# Side-chain changes in a nanobody against a SocA-like Panacea domain protein

The target is an antitoxin SocA-like Panacea domain-containing protein from Bacillota. Its site is a largely helical surface, bordered by loops and a short strand, with both hydrophobic and charged side chains.

Target sequence: MTASALEVAKWFIKNDLDNPRNKYDGNMKIQKLLYFAQLIHLALYGDVLFDDPILAYENGSVVEHVRQRYKNDNSEFVAEAKNANIVLTDEEQNTLILTAEIFGKLSASELSDLNHLHRGWREALERSKRNGFHYRENGVISMTSVKNHDLEKVKQMLKAHQSTKQINDNCEVINGTTFYYDPRELTITDEIISILESFRGTESAYSISLDENREIVIY

Starting nanobody sequence: EVQLVESGGGLVQAGDSLRLSCTASGRTSSILNMAWFRQAPGKEREFVSVISKILGITDYADSVRGRFSISADSAKNTVYLQMNSLKPEDTAVYYCAVSNRFDFGRARRENYINHWGQGTQVTVSS

Here is the predicted structure of the unmutated complex.
Amino acid sequence: MTASALEVAKWFIKNDLDNPRNKYDGNMKIQKLLYFAQLIHLALYGDVLFDDPILAYENGSVVEHVRQRYKNDNSEFVAEAKNANIVLTDEEQNTLILTAEIFGKLSASELSDLNHLHRGWREALERSKRNGFHYRENGVISMTSVKNHDLEKVKQMLKAHQSTKQINDNCEVINGTTFYYDPRELTITDEIISILESFRGTESAYSISLDENREIVIY
Amino acid sequence: EVQLVESGGGLVQAGDSLRLSCTASGRTSSILNMAWFRQAPGKEREFVSVISKILGITDYADSVRGRFSISADSAKNTVYLQMNSLKPEDTAVYYCAVSNRFDFGRARRENYINHWGQGTQVTVSS
Repeated sequence: MTASALEVAKWFIKNDLDNPRNKYDGNMKIQKLLYFAQLIHLALYGDVLFDDPILAYENGSVVEHVRQRYKNDNSEFVAEAKNANIVLTDEEQNTLILTAEIFGKLSASELSDLNHLHRGWREALERSKRNGFHYRENGVISMTSVKNHDLEKVKQMLKAHQSTKQINDNCEVINGTTFYYDPRELTITDEIISILESFRGTESAYSISLDENREIVIY
Repeated sequence: EVQLVESGGGLVQAGDSLRLSCTASGRTSSILNMAWFRQAPGKEREFVSVISKILGITDYADSVRGRFSISADSAKNTVYLQMNSLKPEDTAVYYCAVSNRFDFGRARRENYINHWGQGTQVTVSS
């Protein structure tokens, strides 16, 4: 079952990705995150994340009913998002986590600049402008155009993110607890994972290493 | 549910080449990494190679680097392992494996594998 753009927006709000949270800037950022989440999902899984149309506006991509909800019912919408039990498939969750990791720290302006590089957006914007008037309903971004012209850019961003993530990946997360280690000195085996799964501590994070007897030390 | 079927194993002489294939079927859209592991008699199963299905990034165990080459046909959900300059030490049951996690480096570890094939025997005689 395909998620709705509204549910995805609630996930972003629940994770405080609509920063700064105000009717204009937060809305702009949510709209751009929706666009990039859709493209990441297409790149990884070949399917759309949501069926809601994405329109081309001057400042980038917009899902109109989400924009209106955030603008007109901001406090209620934010409260709904904070209290929501958002159920996602594994694929949807992967998409949203990656969206947050890659794009979540960028400003709405930076996201808009990236969106403006995309051909699908530009073609849709051009379709929306006729005889000096702007008919926004005619500016639906074609997912076929995105697949043909813009997904390679997104795949390059995913590849770069994967490389950065691999270099910094020196921990295991077990039962909500983080265990840091030096990968040059310790190779994580199934036996080590079993030991960590049985560990009961009071801190959110620990370090692990091997002693001279090749036994795990948790510190 | 994902099913993995390996093929291409067999008996070969040291120095020969062999090509393994593995086709995934079922709920394959969630697969992000495809890998090969192997288990020699009396030994623990060990990582051989991994490829990112969509991104094409590859990695190899040091013992096979330069001799083995992994590739994938994403349209067919098939991963291949080209094994050149085979040694008696390469004798093992070779397992196809898949991971649904984006974290490519973690797909080298058994605990991050979501589904396993039944394995195909490779025997390299001296």

All structures and binding outcomes here are computed predictions, not measurements. Residues are numbered sequentially along each chain, without an antibody numbering scheme. Each design is compared with its parent, the best design up to that point.

## CDR1 and the middle of CDR3

Asparagine in place of the binder's Gly105, in CDR3, seems inconsequential for predicted binding. Glycine has no stable contact, and asparagine rests against target Gln166 to no evident benefit. The parent is kept.

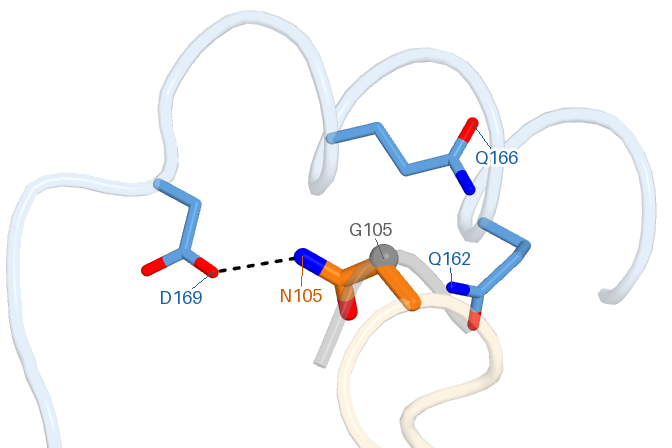
Asparagine in place of Gly105 near target Gln162, Gln166 and Asp169, with the old residue gray, the new one orange and target residues blue. Here and below, any dashes link polar atoms that lie close in one sampled model; the text follows the consensus of the predictions, so the two can differ.

Under a change to tyrosine in place of Leu32, in CDR1, predicted affinity moves sharply downward. Leucine lies against target Leu44 and Tyr45, whereas the variant cannot be placed reliably. This hydrophobic patch may lack room for a phenol ring.

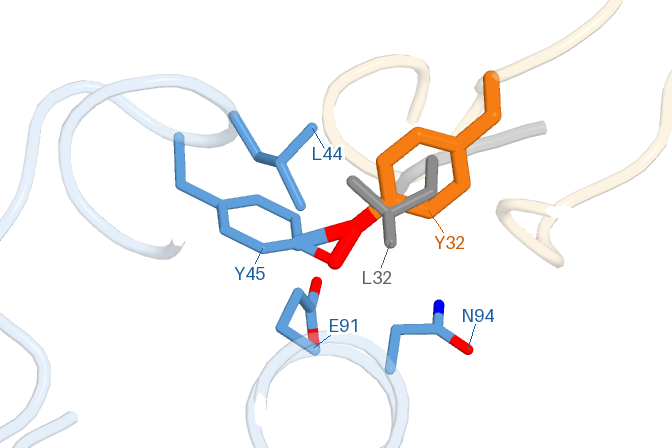
Tyrosine in place of Leu32, with target Leu44, Tyr45, Glu91 and Asn94.

Following introduction of glutamate in place of Leu32, modelled binding is greatly reduced. The binding mode is again uncertain, and burying a charge against target Leu44 and Tyr45 would probably be costly. Together, the two variants suggest that both shape and hydrophobicity matter here, and leucine stays.

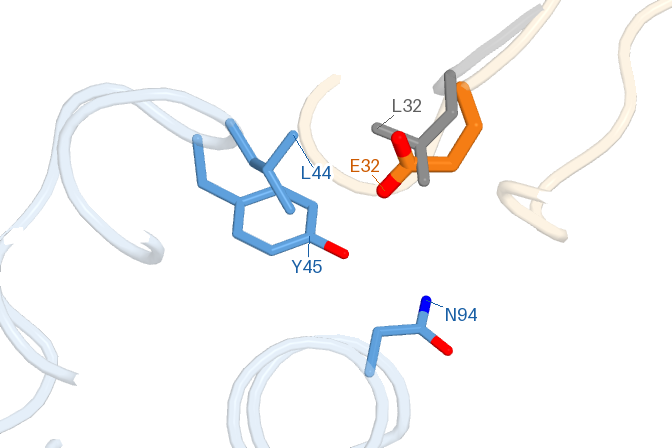
Glutamate in place of Leu32, laid onto the parent's pose, with target Leu44, Tyr45 and Asn94.

A design carrying threonine in place of Phe102 and glutamine in place of Asp103 falls far below the parent in predicted binding. In the parent, Phe102 nestles against target Leu98, Leu158 and Gln162, and Asp103 forms a salt bridge with target Lys165. The variant, which has no dependable modelled arrangement, gives up both a large nonpolar ring and a charge, so neither change can be blamed alone.

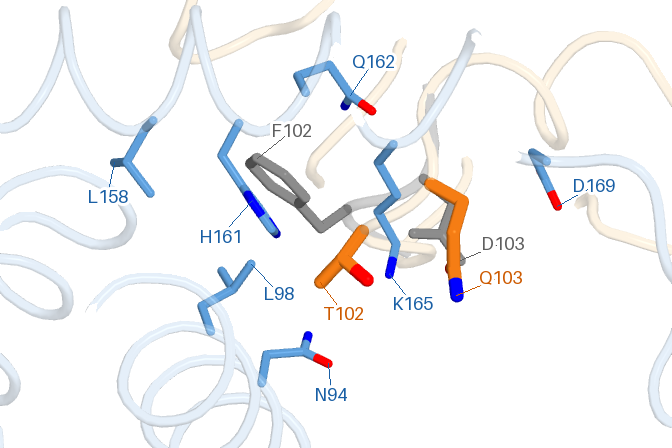
Threonine in place of Phe102 and glutamine in place of Asp103, laid onto the parent's pose, near target Leu98, Leu158, Gln162 and Lys165.

Provided histidine is in place of Ser30 and serine in place of Asp103, the binder's hold is expected to loosen greatly. The parent's Ser30, in CDR1, touches target Glu91, but the variant's position is unresolved. Crowding by histidine or loss of the salt bridge to target Lys165 could be responsible, and neither change is kept.

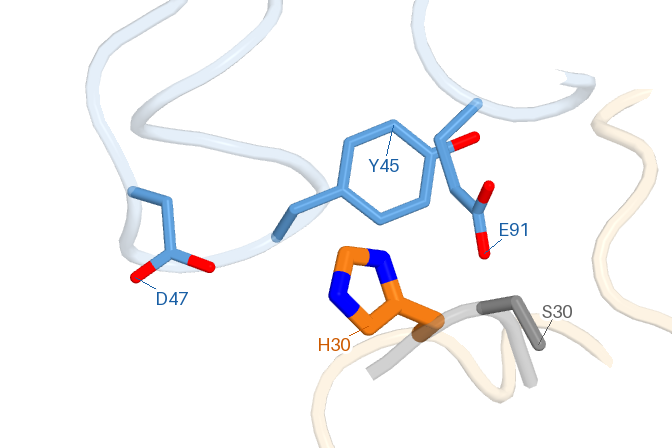
Histidine in place of Ser30, with target Tyr45, Asp47 and Glu91.

## CDR3 and the CDR2 contact

With isoleucine in place of Phe104 and glycine in place of Asn111, both in CDR3, the binder is predicted to outbind the parent. Phe104 contacts target Gln162, while Ile104 has no steady partner in this model. Asn111 only grazes target Asp190, whereas the Gly111 backbone hydrogen-bonds to target Asn175 and Glu197.

The binder shifts, losing the salt bridge from Asp103 to target Lys165 but bringing Leu55, Arg109 and Tyr112 against target Lys155, Ile193 and Ile174, respectively. Glycine's flexibility may let the loop approach more closely, although the two changes cannot be separated. This design becomes the parent.

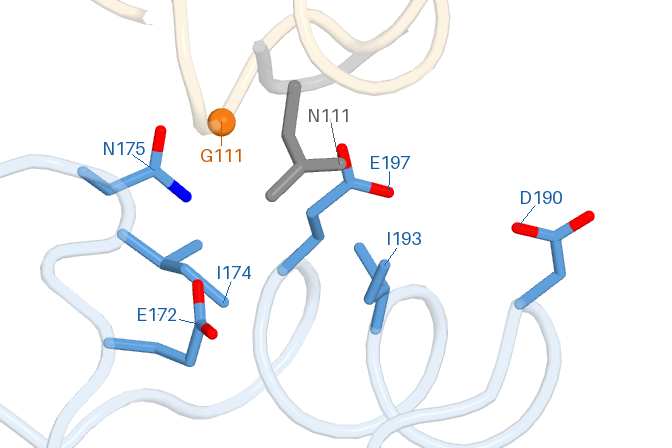
Glycine in place of Asn111, with target Glu172, Ile174, Asn175, Asp190, Ile193 and Glu197.

Tryptophan in place of Leu55, in CDR2, seems strongly unfavorable to predicted binding. Leucine sits against target Lys155, Leu158 and Lys159, along one face of a helix. The variant has no trustworthy placement, perhaps because the indole is too large to lie there.

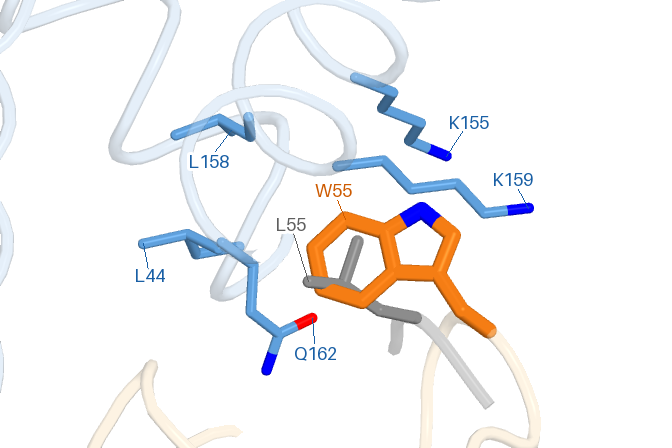
Tryptophan in place of Leu55, with target Leu44, Lys155, Leu158, Lys159 and Gln162.

Under a change to tryptophan in place of the neighboring Ile54, computed affinity drops steeply. Isoleucine leans on target Lys155, and with tryptophan the model settles on no clear complex. Excess bulk is again a plausible cause.

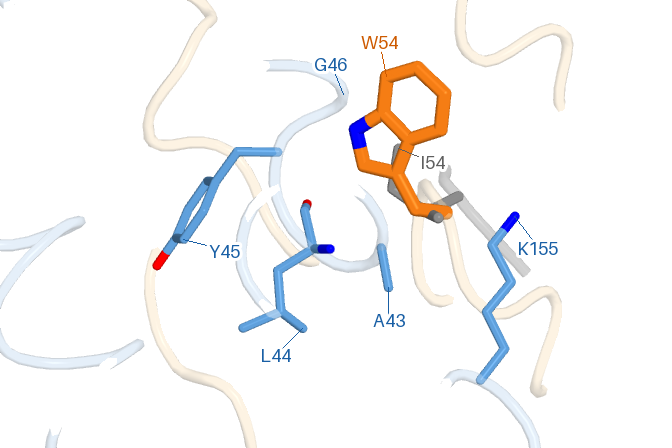
Tryptophan in place of Ile54, with target Ala43, Leu44, Tyr45, Gly46 and Lys155.

Following introduction of phenylalanine in place of Ile54, predicted binding is greatly reduced. Even this smaller aromatic leaves the binding mode undefined, suggesting that space beside target Lys155 is limited. The parent's CDR2 is retained.

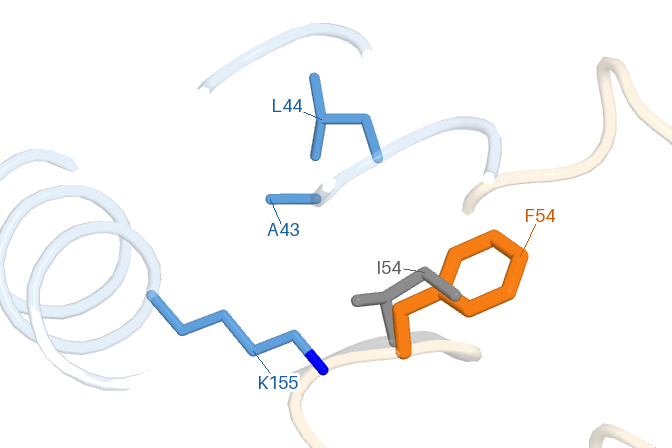
Phenylalanine in place of Ile54, laid onto the parent's pose, with target Ala43, Leu44 and Lys155.

The current parent, given asparagine in place of Gly105, is predicted to bind far better. Where glycine has no lasting contact, asparagine hydrogen-bonds to the backbone of target Lys165 and lies against target Ile167. The binder shifts again: Arg101 gains a salt bridge to target Asp190 and takes over from Arg109 against target Ile193, and the Asn100 backbone bonds to target Asn94. The links from Gly111 to target Glu197 and from Tyr112 to target Ile174 are lost.

The same change is neutral in the starting design, so its value appears to depend on the loop carrying Ile104 and Gly111. This design becomes the parent.

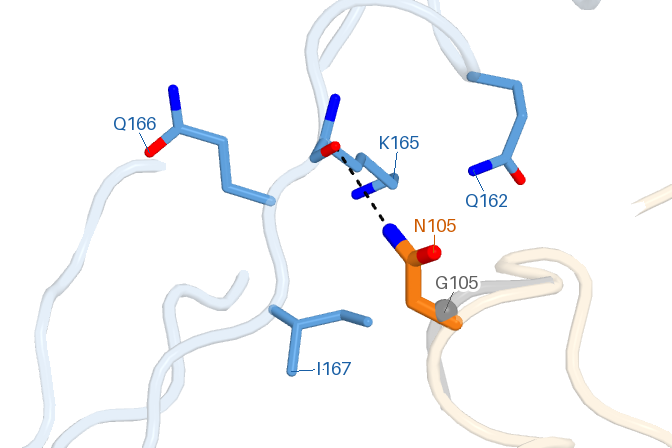
Asparagine in place of Gly105, with the old binder laid onto the new pose, near target Gln162, Lys165, Gln166 and Ile167.

Provided valine is in place of Ile54 and leucine in place of Arg106, the binder's predicted hold stays about the same. Valine keeps isoleucine's contacts, now with target Leu44 and Lys155. Arg106, in CDR3, pairs with target Glu172 and lies against Ile193, while leucine only brushes target Ser207. As the binder shifts, Arg101 and Tyr112 also lose contacts. The parent is kept.

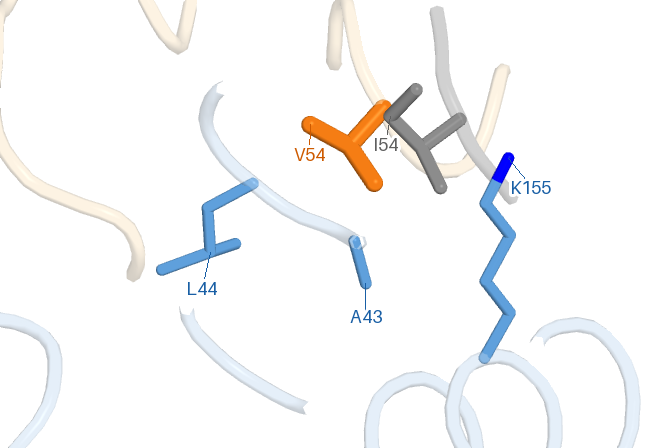
Valine in place of Ile54, one of this design's two changes, with target Ala43, Leu44 and Lys155.

With valine in place of Ile54 as the only change, the binder appears to outbind the parent in the model. Both residues touch target Leu44 and Lys155, so the contacts do not explain the gain, although a tight space would fit the aromatic results. The comparison also suggests that losing Arg106 cancels this benefit in the preceding design. Val54 is carried forward in the new parent.

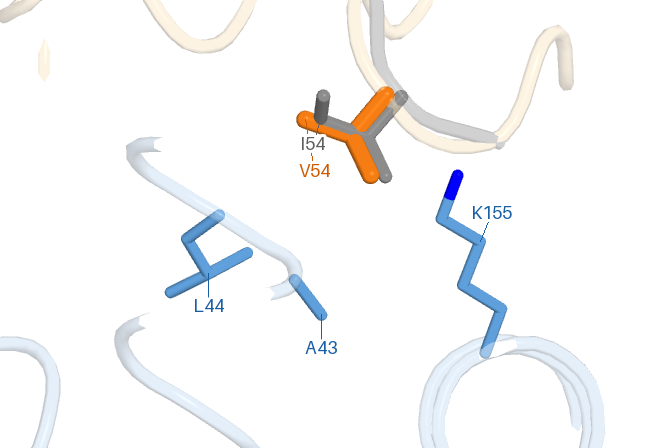
Valine in place of Ile54, with target Ala43, Leu44 and Lys155.

## CDR3 at the acidic surface and the helix contact

Serine in place of the binder's Tyr112 seems inconsequential for predicted binding. Tyrosine hydrogen-bonds to target Glu172 and covers Ile188 and Ile193, whereas serine only skims target Ile188, Thr189 and Asp190. The contacts do not explain why this loss is tolerated. The parent keeps its tyrosine.

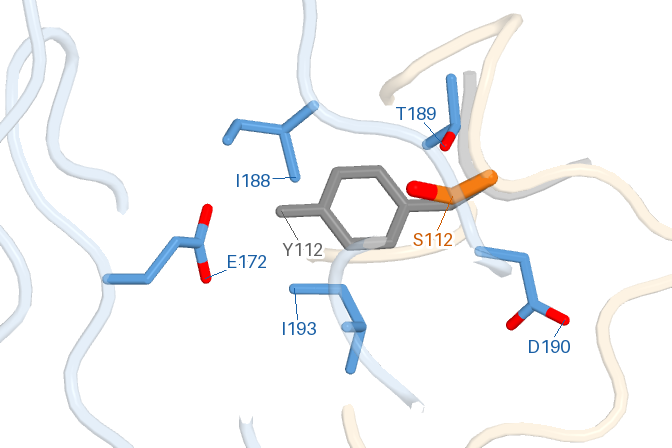
Serine in place of Tyr112, with target Glu172, Ile188, Thr189, Asp190 and Ile193.

Under a change to alanine in place of Asn105, predicted affinity moves downward. Alanine cannot make the side-chain hydrogen bond to the target's Lys165 backbone and hardly reaches Ile167. Binder Asp103 regains its salt bridge to Lys165, but Arg101 loses hydrogen bonds to target Asp190 and Ser194. The amide probably helps position this loop, and it stays.

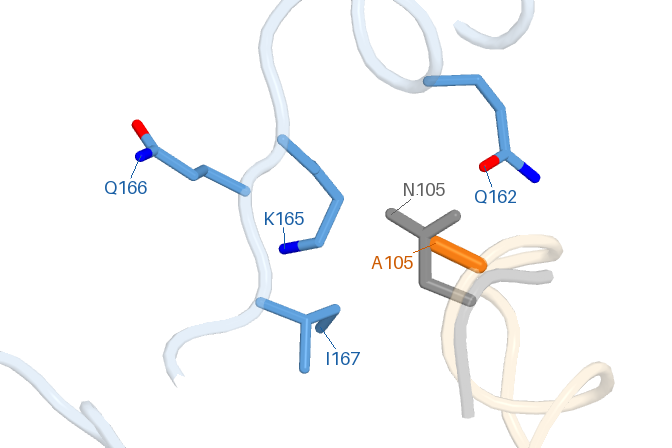
Alanine in place of Asn105, with target Gln162, Lys165, Gln166 and Ile167.

Following introduction of isoleucine in place of Arg101, modelled binding is reduced. Arginine forms salt bridges with target Asp190 and Glu197, hydrogen-bonds to Asn94 and Ser194, and rests on Ile193. Isoleucine finds no stable partner, and binder Arg106 also loses its salt bridge to target Glu172. This acidic surface appears to suit a long, positively charged side chain, which is retained.

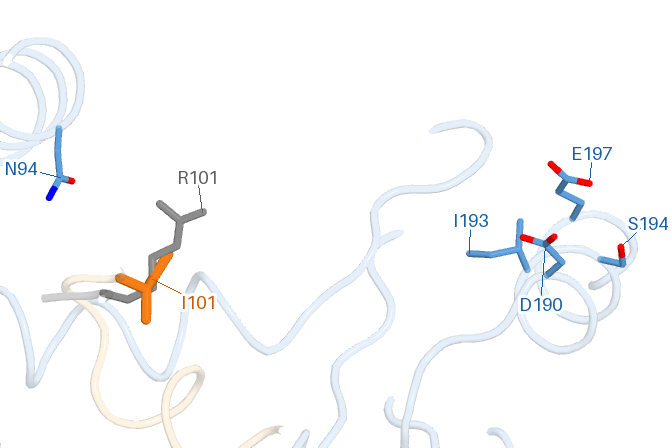
Isoleucine in place of Arg101, with target Asn94, Asp190, Ile193, Ser194 and Glu197.

A design carrying tyrosine in place of Arg108 greatly underperforms the parent in predicted binding. Both side chains lie against target Ile167, so the local contact does not account for the drop. Binder Arg101 loses hydrogen bonds to target Asn94, Asp190 and Ser194, which may reflect a wider disturbance of CDR3, despite a new salt bridge from binder Arg27 to target Glu91. Arg108 stays.

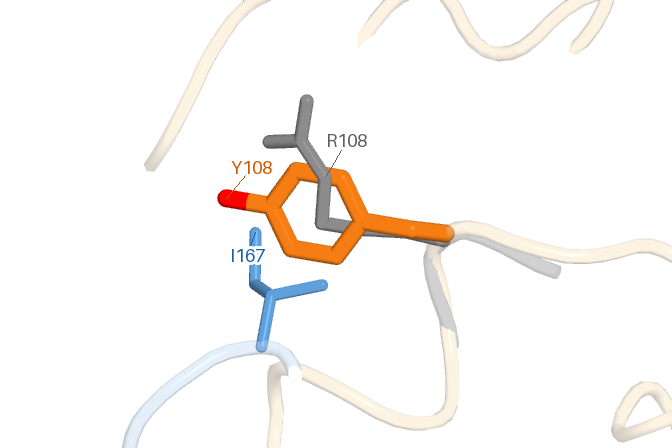
Tyrosine in place of Arg108, with target Ile167.

Provided tyrosine is in place of both Leu55 and Arg101, the binder's hold is expected to loosen greatly. No reliable complex emerges to replace leucine's fit against target Lys155, Leu158 and Lys159, or arginine's bonds around target Asp190. Earlier single changes show both positions to be sensitive, so either could contribute. The parent is kept.

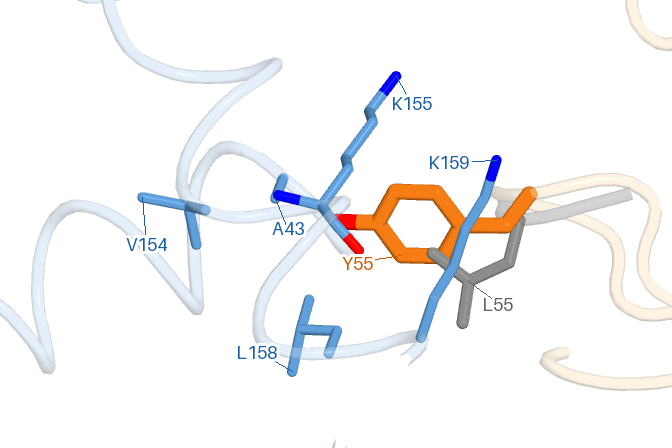
Tyrosine in place of Leu55, laid onto the parent's pose, with target Ala43, Val154, Lys155, Leu158 and Lys159.

## The whole interface

The best design overall carries Val54, Ile104, Asn105 and Gly111. It is predicted to bind far better than the starting nanobody, with a confidently modelled interface.

Final sequence: EVQLVESGGGLVQAGDSLRLSCTASGRTSSILNMAWFRQAPGKEREFVSVISKVLGITDYADSVRGRFSISADSAKNTVYLQMNSLKPEDTAVYYCAVSNRFDINRARREGYINHWGQGTQVTVSS

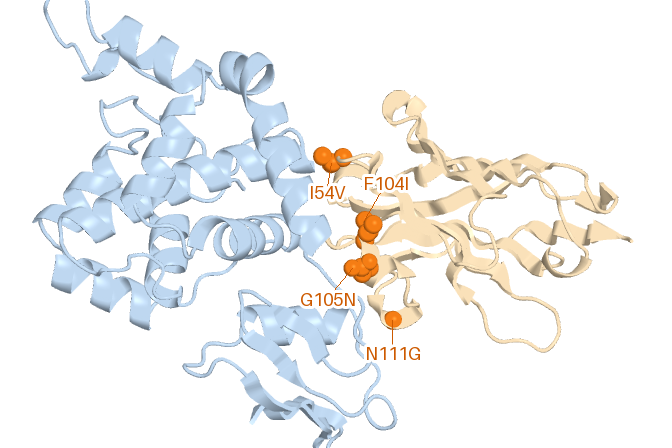
The final complex, with the target pale blue, the binder pale orange and side chains that differ from the start as orange spheres.

Against target Leu44, Tyr45 and the helix bearing Lys155 and Leu158, the predictions favor compact aliphatic residues: binder Leu32, Val54 and Leu55. Phe102 sits beside them against target Leu98 and Leu158, though its role is tested only together with Asp103.

In CDR3, they favor Arg101 facing target Asp190 and Glu197, probably Arg106 facing Glu172, and Arg108 beside Ile167. An asparagine at 105, bonding to the target's Lys165 backbone, is favored once Ile104 and Gly111 are present. Position 112 tolerates serine as well as tyrosine.

The predictions disfavor aromatic bulk at binder positions 32, 54 and 55, a negative charge at 32, isoleucine at 101, alanine at 105 and tyrosine at 108.